Researcher: How does a nanobody grip a surface where greasy helix side chains sit among charged residues and loops with exposed backbone? That is the problem posed by this site on a glutaredoxin-related protein from Hoylesella shahii.

The target sequence: MTKVFVMATCPDCTQVKQKLAGNPAYELIDIGEHVRNLKQFLTLRDSNEAFNNAKTHGSVGIPCFLFEDGTVKFDLDSLNLDNIPSGSACSLDGKGC

The starting nanobody: EVQLAESGGGLVEPGGSLRLSCAASGRISIIYFMGWGRQAPGKQRELVATIDRDGDIDYVDSVKGRFTISRDNAKNTVYLQMNSLKPEDTAVYYCNALAMDYDDRLTLSWGQGTQVTVSS

Predicted starting complex, target first:
Amino acid sequence: MTKVFVMATCPDCTQVKQKLAGNPAYELIDIGEHVRNLKQFLTLRDSNEAFNNAKTHGSVGIPCFLFEDGTVKFDLDSLNLDNIPSGSACSLDGKGC
Amino acid sequence: EVQLAESGGGLVEPGGSLRLSCAASGRISIIYFMGWGRQAPGKQRELVATIDRDGDIDYVDSVKGRFTISRDNAKNTVYLQMNSLKPEDTAVYYCNALAMDYDDRLTLSWGQGTQVTVSS
């Protein structure tokens, strides 16, 4: 199950929450809702080099996608890269397998 | 932008007390959480005490009953009263805030840290 760190007042998180609503492959964790969620996020943020660019640019680093293998991504399109492609993903020219 | 300024660290004997303070300044619209984390050498930083917008307070179990967080909303300042200090409380203590600025940007800030050393 992929963990997705968000916050209700984050505009970039709104589309992510809408796209992932009801999807059991993802657990949405709102870091503003309860301190236990903030603790999880800060532990990740302090220990993962993926946040180096966020820290340099003064951003929080959300939305944030933590995959089961420990990989961290920040873009919804990165999730689409991890989806099993439709039959067209195994195609040359997009024409099925 | 949010700046955090900590003070009050130092060297104390076991059983002693210290009071930390942290003032948040800058273009702050809302503070969602403010509190204290600590990092001992070779260990991960952990939140030890927080206070949220609603005034709900959380402590890590190892400091419950010994540490007290309080807030002065007029000054955007939090305090950590640390009583009955133990050698295992030795760490750099960092102020932490999750806040929104006037441009509706979320900010997550840590202070520079203040050393607390509990040694006999």
């Amino acid at each position: 199950m992929t963990k997705v760190f968000v916050m209700a007042t984050c505009p970039d998180c709104t589309q992510v929450k809408q796209k992932l609503a009801g999807n059991p492959a993802y657990e949405l964790i709102d870091i503003g809702e309860h301190v236990r969620n903030l603790k999880q996020f800060l532990t990740l943020r302090d220990s993962n080099e993926a946040f180096n660019n966020a820290k340099t640019h003064g951003s929080v680093g959300i939305p944030c996608f933590l995959f089961e293998d420990g990989t961290v991504k920040f873009d919804l399109d990165s999730l689409n890269l991890d989806n099993i492609p439709s039959g067209s993903a195994c195609s040359l020219d997009g024409k099925g397998c | 932008e949010v700046q955090l300024a900590e003070s009050g660290g130092g060297l104390v004997e076991p059983g002693g007390s210290l009071r930390l303070s942290c003032a948040a300044s800058g273009r702050i619209s809302i503070i969602y959480f403010m509190g204290w984390g600590r990092q001992a050498p070779g260990k991960q930083r952990e939140l030890v005490a927080t206070i949220d917008r609603d005034g709900d307070i959380d402590y890590v179990d190892s400091v419950k009953g010994r540490f007290t967080i309080s807030r002065d909303n007029a000054k955007n300042t939090v305090y950590l009263q640390m009583n009955s200090l133990k050698p295992e409380d030795t760490a750099v203590y960092y102020c932490n805030a999750l806040a929104m600025d006037y441009d509706d940007r979320l900010t997550l800030s840590w202070g520079q840290g203040t050393q607390v050393t509990v040694s006999s």

Modeller: All the structures and outcomes here are model predictions, with no experimental test behind them. Numbering runs sequentially along each chain, without an antibody scheme. At the start, binder F33, L47 and T50 cover the target's helical patch around V35 and L38, while binder L108 and W110 meet target L42. Binder Y32, L98 and L106 touch target M7. Binder D58 and R45 form salt bridges with target K39 and D46, respectively.

Researcher: What is your verdict on Y32F+F33M+L98V+L108Q: a help, a hindrance or neither?

Modeller: A large predicted hindrance, with no reliable binding pose. Binder F33 loses the ring that lay against target G32, H34, V35 and L38, L98 is shortened, and L108 turns polar beside target L42 and V60. Any of these could matter. The starting design remains the incumbent, the best so far.

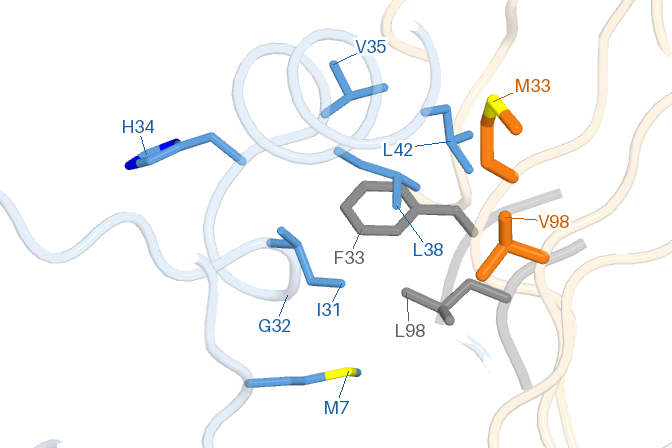
F33M and L98V near target M7, I31, V35 and L38, with old side chains gray, new ones orange and target residues blue. Dashes in these pictures mark polar contacts in a single prediction; the text goes by what most predictions agree on, which may be fewer bonds.

Researcher: Evaluate the effect of T50F+D104H+L106P+T107N on affinity.

Modeller: Predicted affinity increases, and this becomes the incumbent. In CDR2, T50 reached only target V35, whereas phenylalanine also covers L38 and L42, plausibly filling out the hydrophobic interface. In CDR3, P106 keeps target M7 and trades C10 for V60, while H104 and N107 only graze the target. No single mutation can take the credit.

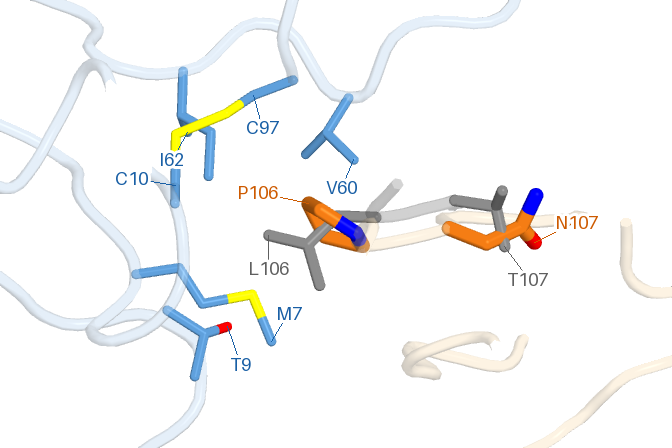
L106P and T107N near target M7, C10 and V60.

Researcher: Does D58T+P106M improve binding?

Modeller: No, predicted binding is far worse, and no dependable pose emerges. Threonine cannot keep binder D58's salt bridge to target K39, and methionine replaces a rigid proline against target M7 and V60. Either loss could be responsible.

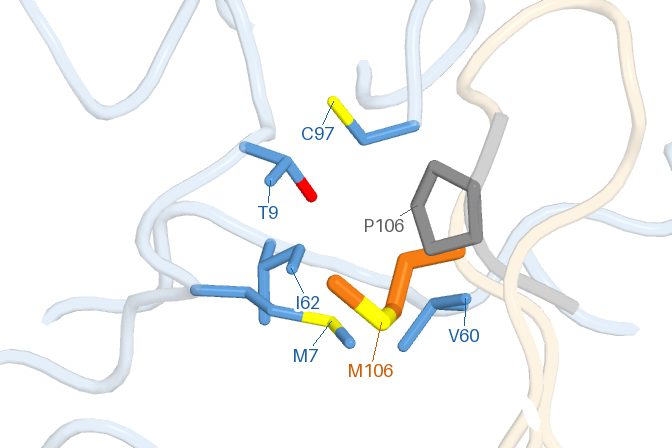
P106M laid onto the earlier design's pose, near target M7 and V60.

Researcher: Is the R105S variant a stronger binder than the incumbent?

Modeller: No, it is predicted to be weaker. Neither arginine nor serine at this CDR3 position makes a lasting contact with the target, so the contacts don't explain the result.

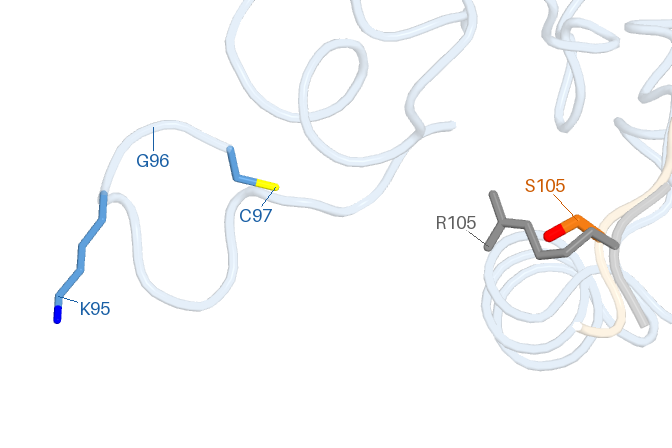
R105S near target K95, G96 and C97.

Researcher: Say we engineered N96D into the binder. Gain, loss or no real change?

Modeller: A predicted loss. N96, at the base of CDR3, brushes target L38 and L42, and aspartate does not. Binder F33 and D52 pick up contacts, but F50 loses target V35 and W110 loses L42. I infer that a negative charge sits poorly so close to the leucines.

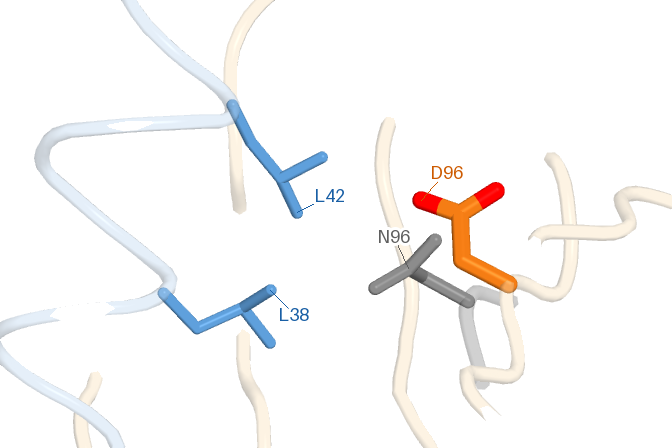
N96D near target L38 and L42.

Researcher: Does Y32T+F33H+Y59P+L98N strengthen or weaken the complex?

Modeller: It weakens it greatly in the prediction, leaving no trustworthy pose. Binder F33 and L98, which both reach target L38, become more polar, and Y32 loses its ring beside target M7. Y59 had no stable contact, though proline could distort the binder's backbone there.

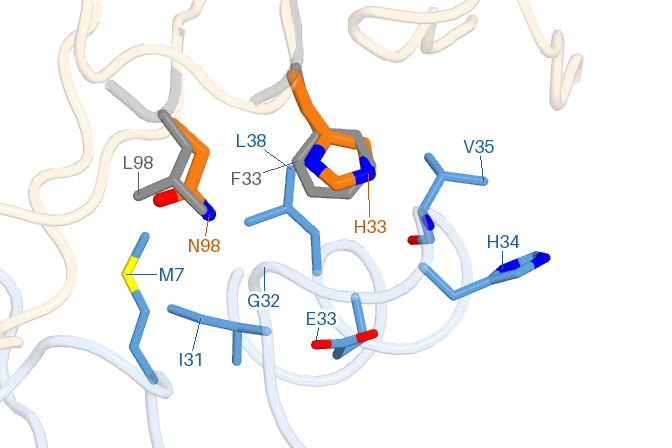
F33H and L98N laid onto the earlier design's pose, near target M7, I31, V35 and L38.

Researcher: Would you call R105L+N107R a help, a hindrance or neither?

Modeller: A predicted hindrance. Binder position 105 still has no settled contact, and R107 only skims target G58 and V60, much as asparagine skimmed V60. Meanwhile binder L108 loses target V60 and W110 loses L42, suggesting that the end of CDR3 sits less snugly.

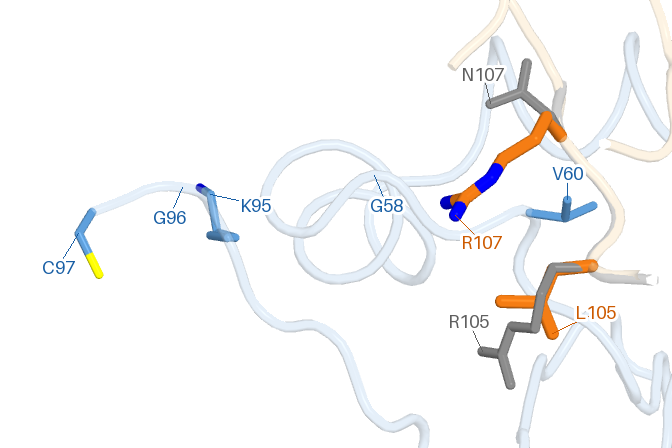
N107R and R105L near target G58, V60 and C97.

Researcher: How does Y32F+F33Y+D58Y+N96V affect affinity?

Modeller: Predicted affinity falls sharply, and the pose is unresolved. The CDR1 swaps each remove or add just a hydroxyl, but binder D58 also gives up its charge pairing with target K39, and N96 changes beside target L38 and L42. Their effects can't be separated.

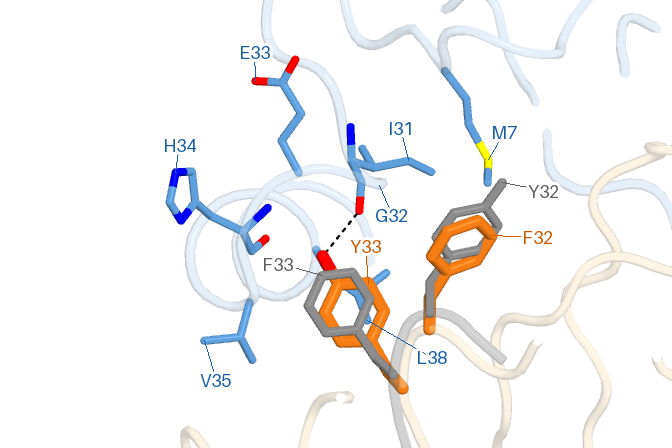
F33Y and Y32F near target M7, G32, V35 and L38.

Researcher: Is binding improved by F33D+M100F?

Modeller: No, it is predicted to be much worse, without a credible pose. Aspartate at binder 33 would put a charge against target V35 and L38, where shedding its water is likely costly. The bulkier ring replacing binder M100 beside target T9 may also contribute.

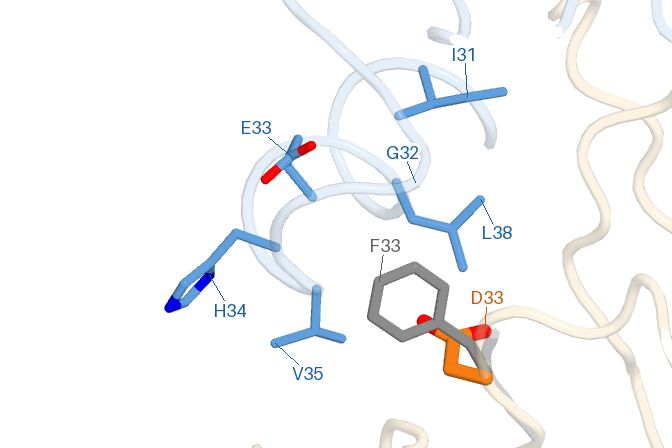
F33D laid onto the earlier design's pose, near target H34, V35 and L38.

Researcher: Does the F33L+Y59W+L98R+P106N variant bind more strongly than the incumbent?

Modeller: No, far more weakly by prediction, and its placement is uncertain. Leucine keeps binder 33 hydrophobic but lacks the flat ring. Arginine brings charge to where L98 met target M7, I31 and L38, and asparagine replaces the proline on M7 and V60. Binder Y59 had no regular contact to lose.

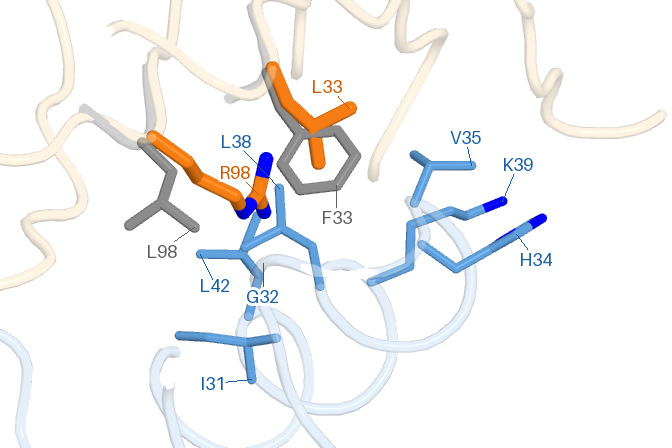
F33L and L98R laid onto the earlier design's pose, near target I31, V35 and L38.

Researcher: Suppose we put in Y32R. Gain, loss or no real change?

Modeller: A predicted gain, making this the incumbent. The CDR1 tyrosine rested against target M7, while arginine instead hydrogen bonds to the backbone of target G32. Binder M100 now reaches M7, and F50 adds target K39. A long hydrogen-bond donor seems to suit this loop, where glycine leaves the backbone accessible.

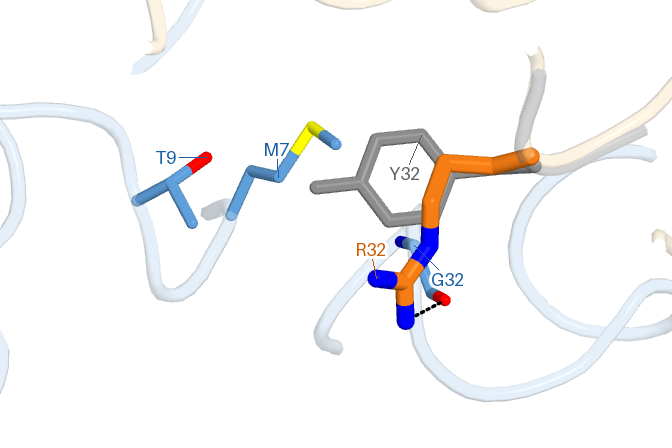
Y32R near target M7, T9 and G32.

Researcher: Is the complex strengthened or weakened by F50M+L108D?

Modeller: Greatly weakened, the prediction says, with no convincing pose. Binder L108 lay against target F41, L42, R45 and V60. Aspartate might seem a partner for that arginine, but the pocket is mostly nonpolar. Binder F50 also loses its ring on the helix, so the blame may be shared.

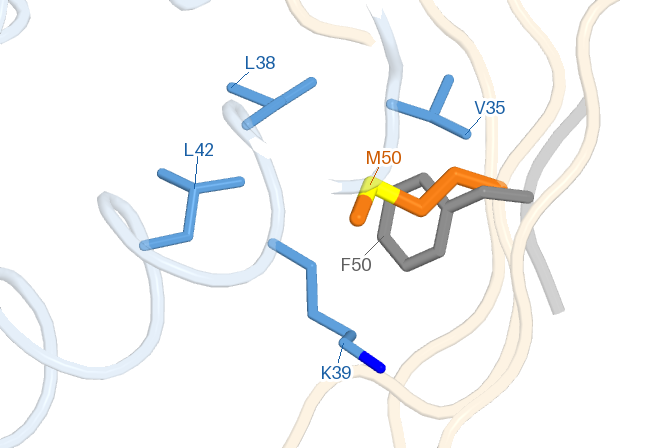
F50M near target V35, L38, K39 and L42.

Researcher: And your verdict on L108M: help, hindrance or neither?

Modeller: A predicted hindrance. Methionine keeps target L42, R45 and V60 but misses F41. Binder P106 gains target C10, while F50 loses K39 and L98 loses L38. Hydrophobicity alone seems insufficient here, and leucine's branched shape probably fits better.

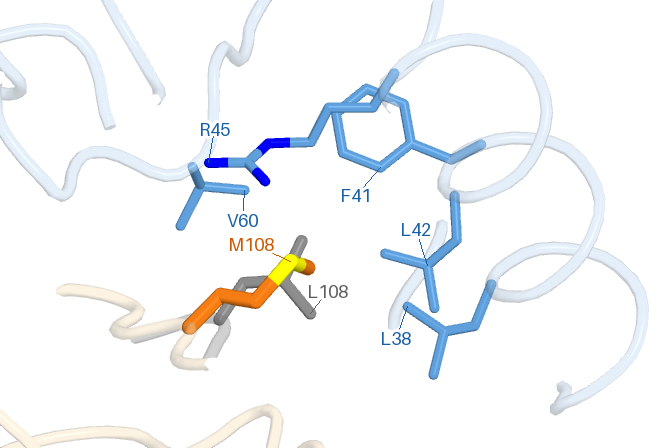
L108M near target F41, L42, R45 and V60.

Researcher: Assess what F33H+H104R+P106L+L108Y does to affinity.

Modeller: Predicted affinity drops steeply, and no pose is well supported. Tyrosine may crowd the pocket that held binder L108, and histidine is more polar than F33 against target V35 and L38. The binder also loses P106's rigidity and gains a charge near target T9. No one cause stands out.

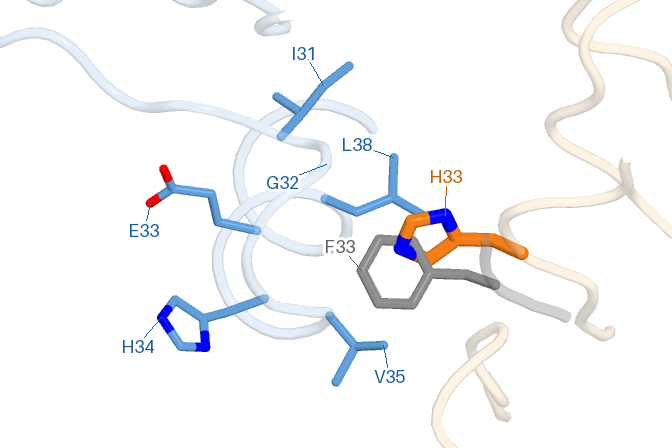
F33H near target G32, H34, V35 and L38.

Researcher: Does F33Y+P106G make binding better?

Modeller: No, predicted binding is far worse. Binder Y33 keeps phenylalanine's contacts and adds hydrogen bonds to the backbone of target I31 and G32. But G106 only grazes the target where proline sat on M7, V60 and C97. Binder L98 also loses target M7 and I31, and M100 loses T9. Glycine may loosen CDR3, or tyrosine may displace it. Either way, added hydrogen bonds don't guarantee a better design.

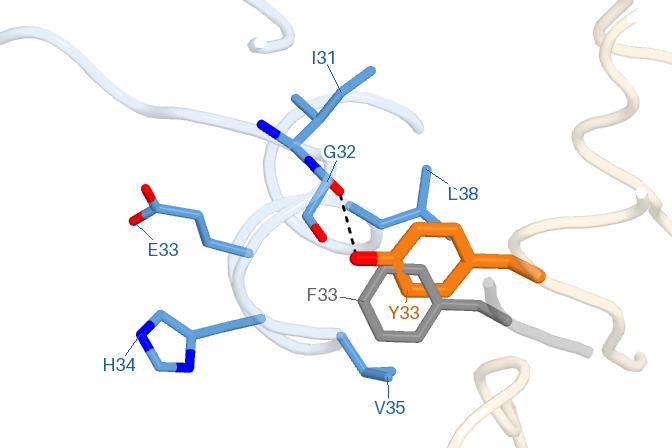
F33Y near target I31, G32, V35 and L38.

Researcher: Is the R53S+D56E variant stronger than the incumbent?

Modeller: Yes, it is predicted to be stronger, and it takes over as incumbent. Neither CDR2 position holds a contact with the target before or after. Elsewhere, binder H104 gains a backbone hydrogen bond with target T9, while F50 and D58 lose packing on target K39, and L98 on L38. Those shifts don't clearly explain the gain.

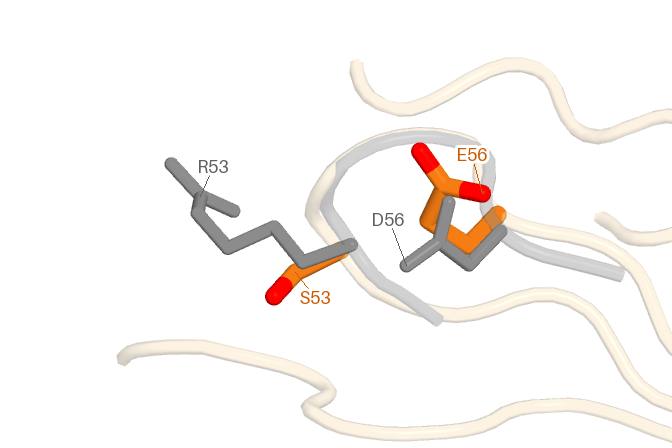
D56E and R53S, with no target residue close enough to be drawn.

Researcher: Say we introduced F50Y+H104Q. Gain, loss or no real change?

Modeller: No real change is predicted, so the incumbent stays. Binder Y50 keeps target V35 and L38 but loses L42, and L108 loses F41. Q104 retains the backbone hydrogen bond with target T9 and also packs against it. The mutations may each be tolerated, or may offset one another.

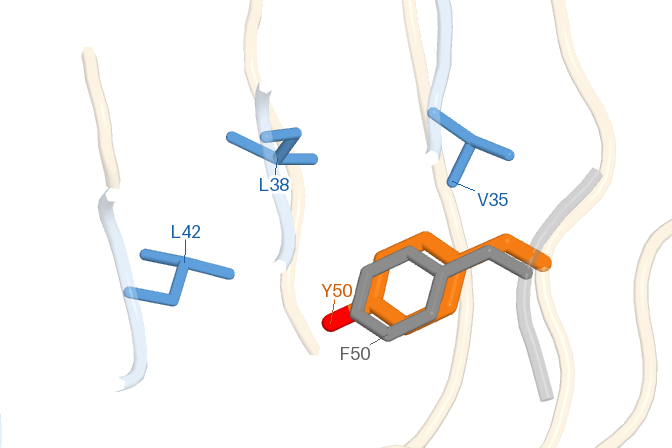
F50Y near target V35, L38 and L42.

Researcher: Does L98R+N107R strengthen the complex or weaken it?

Modeller: It is predicted to weaken it severely, leaving the pose in doubt. Binder L98 sat on target M7 and I31, an unpromising place for a charge, while N107 only brushed G58 and V60. Both arginines appeared in earlier losing variants, and neither is isolated.

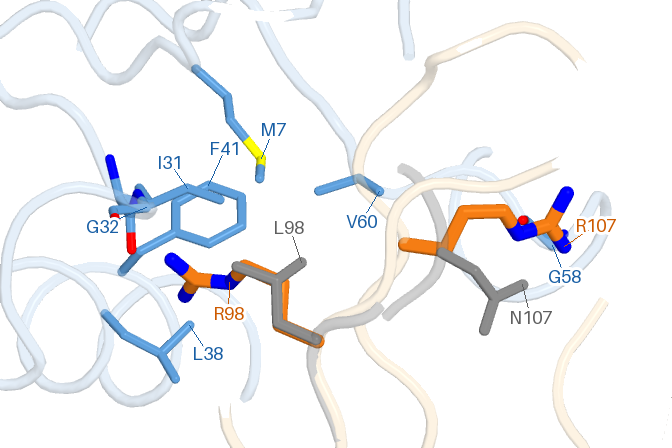
L98R and N107R laid onto the earlier design's pose, near target M7, I31 and V60.

Researcher: Which design is best overall?

Modeller: The one carrying Y32R+T50F+R53S+D56E+D104H+L106P+T107N. Its predicted binding is far better than the starting design's, and its modelled interface is confident.

Its sequence: EVQLAESGGGLVEPGGSLRLSCAASGRISIIRFMGWGRQAPGKQRELVAFIDSDGEIDYVDSVKGRFTISRDNAKNTVYLQMNSLKPEDTAVYYCNALAMDYDHRPNLSWGQGTQVTVSS

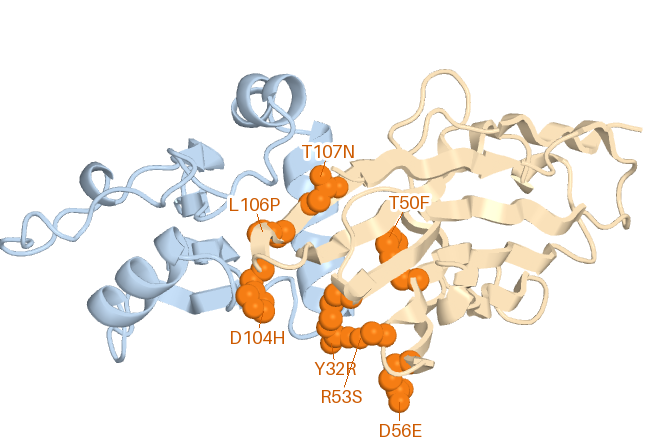
The whole final complex, with the target pale blue, the binder pale orange and side chains that differ from the start as orange spheres.

Researcher: So what does this target want from a binder?

Modeller: The predictions favor a fitted hydrophobic core. Binder F33 and F50 cover the target helix around V35 and L38, and L47 and W110 meet target L42. Binder L108 fills the pocket by target F41 and V60, where even methionine does worse. Binder L98, M100 and P106 gather around target M7. Every variant changing F33, L98 or P106 fares far worse, though always alongside other mutations.

Around that core, they favor arginine at binder 32, bonding to the backbone of target G32 and E33, and a backbone hydrogen bond between binder 104 and target T9. The best design also keeps the salt bridges from binder D58 to target K39 and binder R45 to target D46.

They disfavor aspartate at binder 96 and, less certainly, charged or strongly polar side chains at 33, 98 and 108. They also favor keeping binder R105, despite its lack of a steady contact.